Scientist: An arginine juts from a helix of our target, the CRISPR type III-B protein Cmr5, right beside an aromatic patch.

The target sequence is: MANKTLEQEIAKFAYEKVKNSSENDKRNFKKLPALIITNGLIPTLAYYKEERNIYEAISDWLKNKKLIEGDALNYLLNSHSETLRRATLEVLKLSEYLKRFSEIEGE

The starting nanobody is: QVQLQESGGGLVQAGGSLRLSCAASGSTYSIKDAGWYRQAPGKQRELVAVILDDLAFYADSVKGRFTISRDNAKNTVYLQMDSLRPEDTAVYYCNARLSGSQGDQYWGQGTQVTVSS

Modelled complex:
Amino acid sequence: MANKTLEQEIAKFAYEKVKNSSENDKRNFKKLPALIITNGLIPTLAYYKEERNIYEAISDWLKNKKLIEGDALNYLLNSHSETLRRATLEVLKLSEYLKRFSEIEGE
Amino acid sequence: QVQLQESGGGLVQAGGSLRLSCAASGSTYSIKDAGWYRQAPGKQRELVAVILDDLAFYADSVKGRFTISRDNAKNTVYLQMDSLRPEDTAVYYCNARLSGSQGDQYWGQGTQVTVSS
Repeated sequence: MANKTLEQEIAKFAYEKVKNSSENDKRNFKKLPALIITNGLIPTLAYYKEERNIYEAISDWLKNKKLIEGDALNYLLNSHSETLRRATLEVLKLSEYLKRFSEIEGE
Repeated sequence: QVQLQESGGGLVQAGGSLRLSCAASGSTYSIKDAGWYRQAPGKQRELVAVILDDLAFYADSVKGRFTISRDNAKNTVYLQMDSLRPEDTAVYYCNARLSGSQGDQYWGQGTQVTVSS
């Protein structure tokens, strides 16, 4: 019950971010899980710093989870390792749904 | 060779119901992510509903009237369409990603739904 409700929250957030996104944004969403796994959350945020929609999707989610305040990259660079670990796990979960919705809504 | 086959379309009066089916055949792969799309004459294809695992999402125009579901034993995805309106008239297509198909999406041939006033 609790785990299903949490998955519904993540999936709903991802769907709303993807359904109005551009093709460029969808291509970036599809790459997101692999970039985080390969490079970590902080380098991924830095890479997408000028990709407003990608950066804001991650940032808005982390603010929703109360894992950051203000600018995501700056906050996480100065945070405890536990906060960064939790943020990374949360963004990985989100990124899988962002990718899955972007793949289905392609065309 | 994997093939998706839509069925269940037809002619129905406004306010009526139809149930569309999308079955995957010719494969041992199960449907993982799936969606229903529709295209009216002269219009672009639009998303109707998406199912990821057990989670369903809908276009605003059909929310509350349509229900997407699936039966994993039959490897089939359904779209229950209630309270149909003339503006729901379109060819309905399913699209799916399969468990053993890394990133590949498959489209069905489409099934016509016509809602008369």

How do they meet?

Colleague: Numbering sequentially along each chain, that arginine is target R100, which forms salt bridges with binder D33 and D53. Binder V50, L52 and F57, all in CDR2, surround target F101, while CDR3 reaches target E103. All structures and binding effects here are predictions and may be mistaken.

Scientist: So if I introduce F57L and R97D into the binder, does binding go down?

Colleague: Yes, predicted binding drops sharply, and no reliable complex emerges. F57 lies against target A11, K12, Y15 and F101, and R97 in CDR3 pairs with target E103. Leucine probably covers less surface and aspartate may repel the glutamate, but their effects cannot be separated.

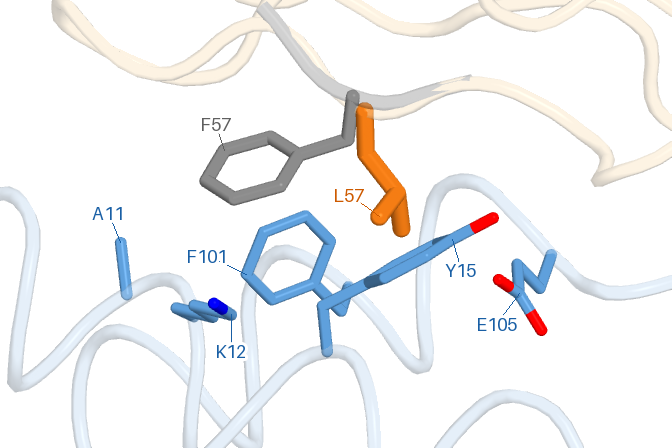
F57L overlaid on the earlier pose, with the old side chain gray, the new one orange, and target A11, K12, Y15 and F101 blue. Dashes in these pictures mark polar contacts in a single prediction; the discussion ignores those that don't recur across predictions.

Scientist: Is K32R with Y58S a gain-of-affinity pair?

Colleague: Yes, predicted affinity improves, making this mutant the reference, our best so far and the basis for further substitutions. In CDR1, K32 has no steady partner, whereas arginine reaches target E103 for a salt bridge, despite nearing the positive R100. In CDR2, S58 only grazes target Y15, to which Y58 makes a backbone hydrogen bond. The new bridge may outweigh losses such as binder R45's bridge to target E107.

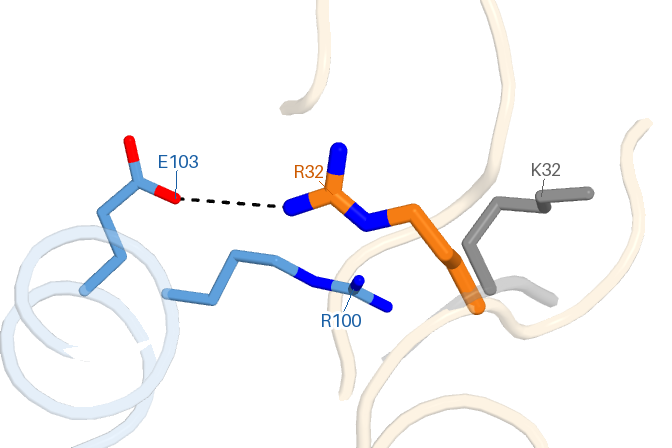
K32R with target R100 and E103.

Scientist: Classify the effect of D33Y and L55Y on binding as increased, decreased or unchanged.

Colleague: Greatly decreased in the prediction, with no dependable placement. D33Y removes the CDR1 charge that pairs with target R100. L55 in CDR2 rests on target E7, Q8 and Y97, where tyrosine may fit poorly.

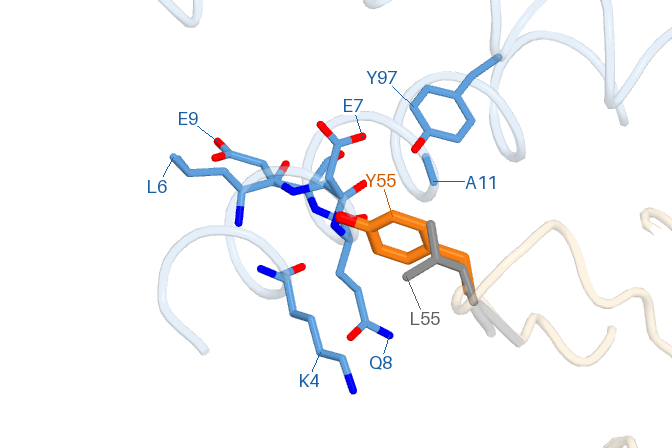
L55Y overlaid on the earlier pose near target E7, Q8 and Y97.

Scientist: If I introduce R32Y and L52Q, does binding go down?

Colleague: Yes, computed binding falls steeply, and the docking is uncertain. Tyrosine cannot reproduce R32's salt bridge to target E103. L52 nestles against target Y97, R100 and F101, and a polar amide presumably suits those rings less than leucine does.

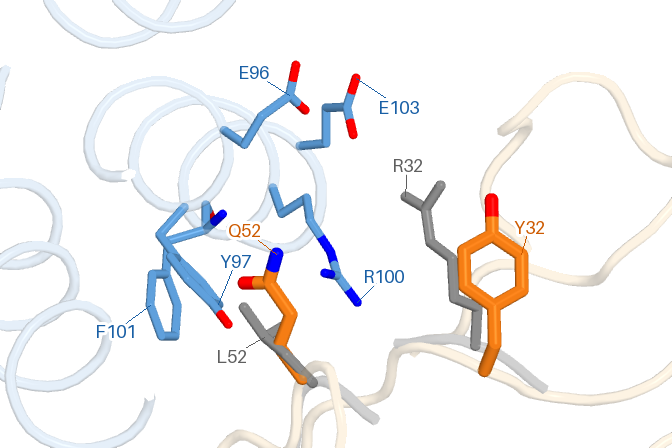
L52Q and R32Y overlaid on the earlier pose near target Y97, R100, F101 and E103.

Scientist: Are D33Y and F57Q together a gain in affinity?

Colleague: No, they greatly reduce predicted affinity. With no trustworthy structure, I can only infer the cost: the mutant gives up an acid facing target R100 and a ring lying against target Y15 and F101.

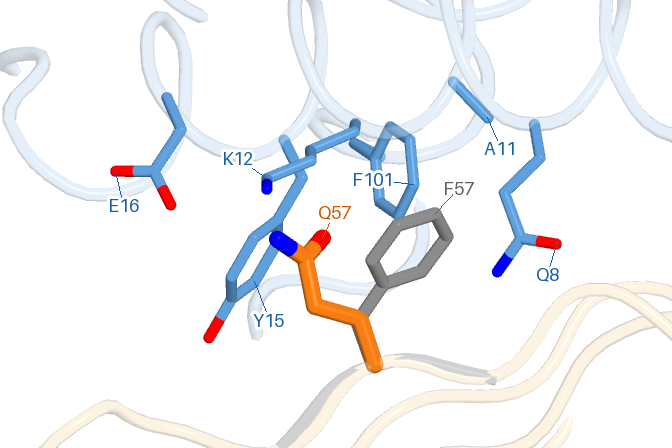
F57Q overlaid on the earlier pose near target A11, K12, Y15 and F101.

Scientist: How would you classify Q102P with Q105S: binding increased, decreased or unchanged?

Colleague: Increased, as modelled, so this becomes the reference. Both sit in CDR3, where position 102 has no lasting contact before or after. Q105 hydrogen-bonds to the backbone of target E103, while the shorter serine bonds to target E107. Binder R45, N95 and R97 also engage E107, suggesting that the pair lets the target's acidic tail settle against the nanobody.

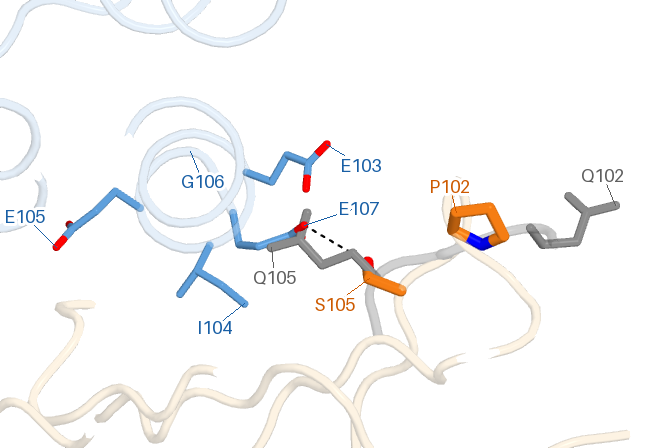
Q105S and Q102P with target E103 through E107.

Scientist: So if I add F57L and S105R, does binding go down?

Colleague: Yes, it is predicted to drop heavily, leaving no convincing complex. The ring against target Y15 and F101 goes, as does the hydroxyl bonded to target E107. Arginine could in principle pair with that glutamate, but any benefit fails to rescue this mutant.

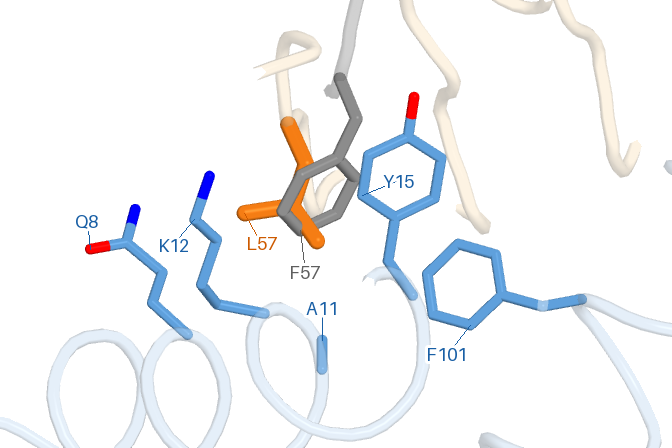
F57L with target Q8, A11, K12, Y15 and F101.

Scientist: Do V50W and D53L give a gain in affinity?

Colleague: No, expected affinity is far lower, and the new contacts are unresolved. V50 fits among target Y15, F101 and I104, probably too tight a space for tryptophan. D53L also removes CDR2's salt bridge to target R100.

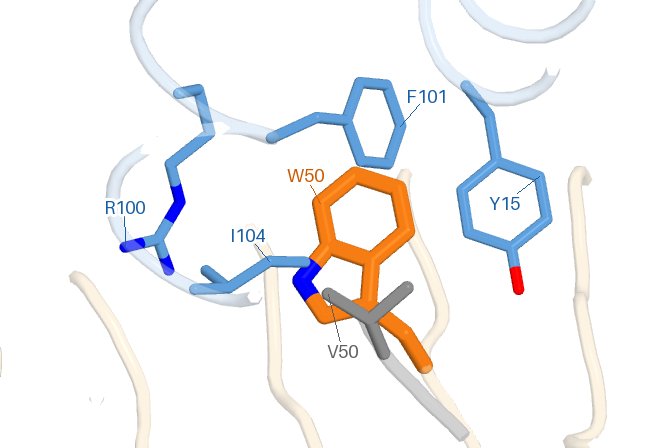
V50W with target Y15, R100, F101 and I104.

Scientist: Classify the effect of L52W with F57S.

Colleague: Predicted binding is strongly decreased, without a settled orientation. L52 and F57 both touch target F101 in the reference. Tryptophan may crowd the space by target R100, while serine would leave much of the aromatic patch uncovered.

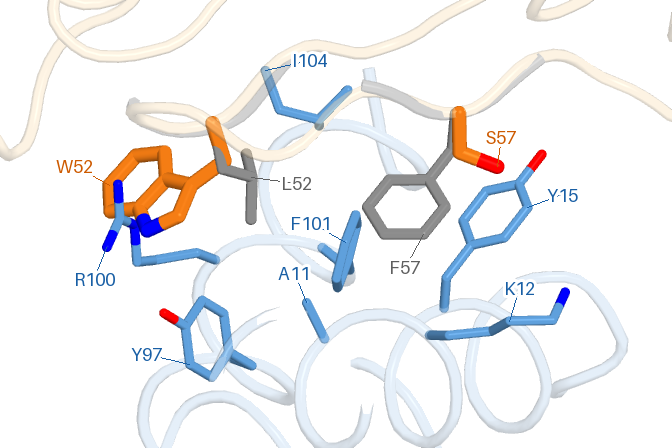
L52W and F57S overlaid on the earlier pose near target Y15, R100 and F101.

Scientist: If I introduce D33A and L52I, does binding go down?

Colleague: Yes, modelled binding plunges, and the nanobody cannot be placed reliably. D33 pairs with target R100 and touches I104, and alanine lacks its charge. Isoleucine branches closer to the backbone than L52 and may sit differently against target R100 and F101, though the lost charge alone could be responsible.

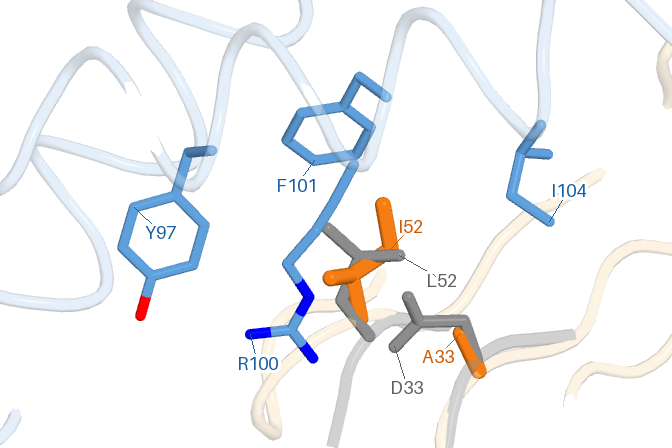
L52I and D33A overlaid on the earlier pose near target Y97, R100, F101 and I104.

Scientist: Is A34W with F57L a gain-of-affinity combination?

Colleague: No, it reduces predicted affinity greatly. L57 still touches target Y15 and F101 but loses A11 and K12, which supports the idea that phenylalanine's breadth matters. In CDR1, A34 brushes target I104, while tryptophan finds no steady partner. Binder V50 also loses target Y15, and binder N95 loses target E107.

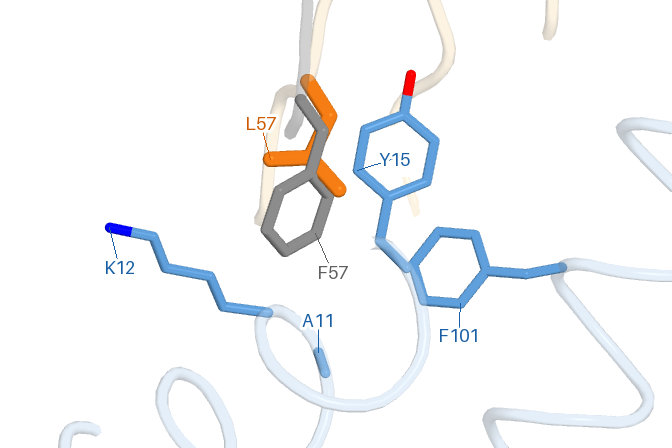
F57L with target A11, K12, Y15 and F101.

Scientist: Increased, decreased or unchanged for V50A with L55F?

Colleague: Decreased, by the prediction. Alanine keeps target I104 but no longer reaches Y15 or F101. F55 leaves leucine's partners, target Q8 and Y97, for A11, K12, Y15 and F101. Binder D53 gains a hydrogen bond to target Y97, and binder R97 a salt bridge to target E103, apparently too little to offset the altered packing.

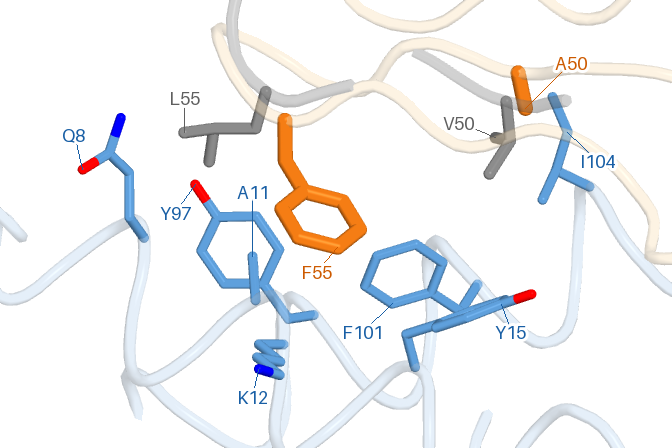
L55F and V50A with target Q8, Y15, Y97, F101 and I104.

Scientist: So if I introduce V50I and S105Y, does binding go down?

Colleague: Yes, computed binding drops a long way. I50 keeps valine's partners and adds target E105. Y105 trades the hydrogen bond to target E107 for packing against target E103 and I104, and binder R45, N95 and R97 all release E107. Losing those interactions, or crowding at position 50, may cost more than the added packing returns.

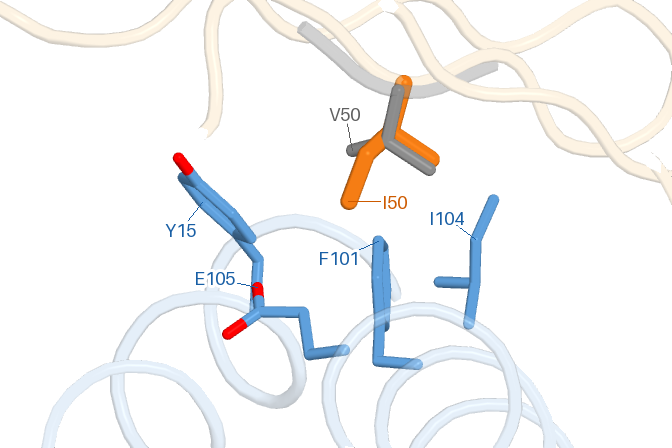
V50I with target Y15, F101, I104 and E105.

Scientist: Do R32L and S58Y improve affinity?

Colleague: No, predicted affinity is much reduced. In this reference R32 merely lies near the like charge of target R100, and leucine makes no stable contact. Position 58 keeps its backbone hydrogen bond to target Y15 either way. Nearby packing shifts, with binder L47 replacing V50 against Y15, but the contacts do not clearly explain so large a loss.

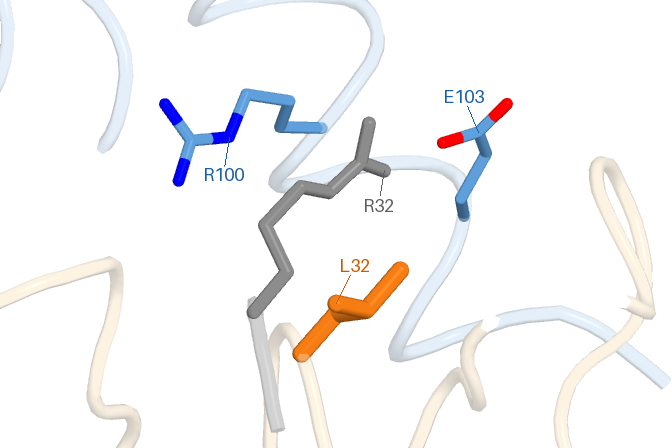
R32L with target R100 and E103.

Scientist: Classify the effect of R32W with F57T.

Colleague: Sharply decreased predicted binding, with no credible bound arrangement. Tryptophan replaces a flexible, charged side chain near target R100. Threonine is probably too small to span target A11, K12, Y15 and F101 as F57 does.

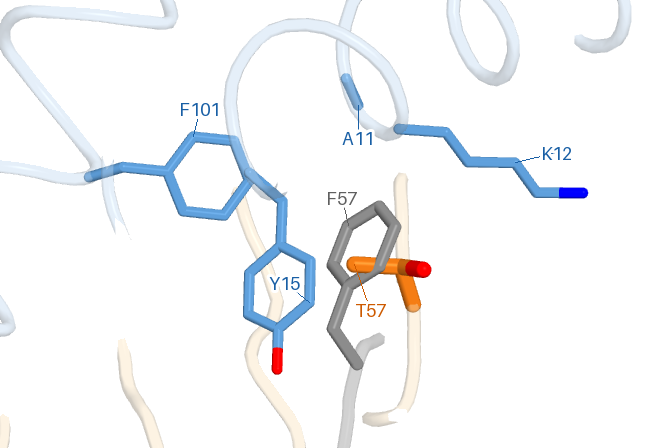
F57T with target A11, K12, Y15 and F101.

Scientist: If I introduce R32L and L55V, does binding go down?

Colleague: Yes, it is expected to fall severely, and the geometry is uncertain. Valine may be too short to reach L55's partners, target Q8 and Y97. Every mutant replacing R32 fares badly, but each carries a second substitution, so the blame remains open.

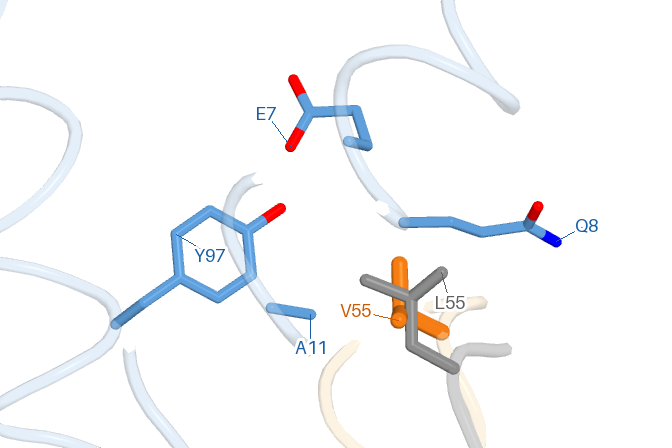
L55V with target E7, Q8, A11 and Y97.

Scientist: Is D104I with S105T a gain-of-affinity pair?

Colleague: Yes, predicted affinity improves, and this becomes the reference. Binder position 104 in CDR3 has no steady contact in either form. T105 gives up serine's bond to target E107 and only skims E103. Binder N95 now packs against target I104 and bonds to its backbone, and binder R97 regains its bridge to target E103, although binder V50 loses target I104. The benefit may therefore be indirect, through a repositioned CDR3.

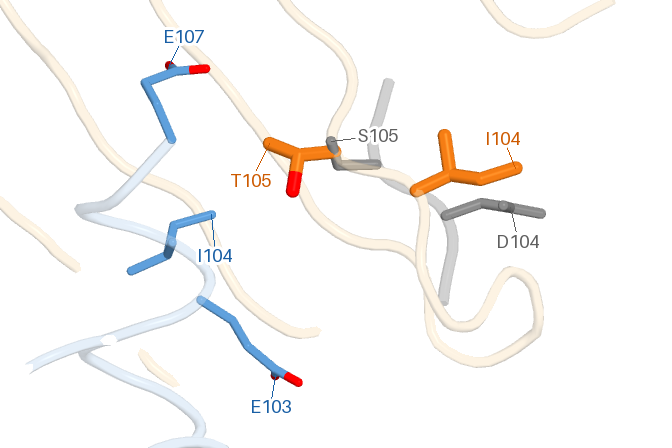
Binder S105T and D104I with target E103, I104 and E107.

Scientist: Which design comes out best overall?

Colleague: That one, carrying K32R, Y58S, Q102P, D104I and Q105T relative to the start. It is predicted to bind far better than the starting nanobody, with a confidently modelled interface.

Its sequence is: QVQLQESGGGLVQAGGSLRLSCAASGSTYSIRDAGWYRQAPGKQRELVAVILDDLAFSADSVKGRFTISRDNAKNTVYLQMDSLRPEDTAVYYCNARLSGSPGITYWGQGTQVTVSS

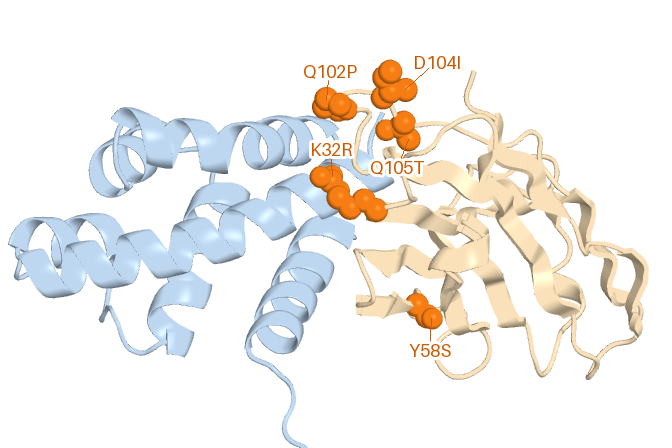
The final complex, with the target pale blue, the binder pale orange and the side chains that differ from the start as orange spheres.

Scientist: What does this target want from a binder?

Colleague: The predictions favor a closely fitted hydrophobic center. Binder F57 supplies a broad ring across target A11, K12, Y15 and F101. A compact valine at 50 and leucines at 52 and 55 complete the cover of target Y15, Y97 and F101.

Around that center they favor complementary charges: binder D33 and D53 for target R100, binder R97 for target E103, binder R45 for target E107, and binder D60 for target K19. Binder Y37 and N95 hydrogen-bond to the backbone of target I104. The preferred designs also have arginine at 32, serine at 58 and a small hydroxyl side chain at 105.

They disfavor shrinking F57, resizing the aliphatic side chains around it, removing the acids facing R100, or putting a large residue at 105. Since the substitutions all come in pairs, each preference at a single position remains an inference.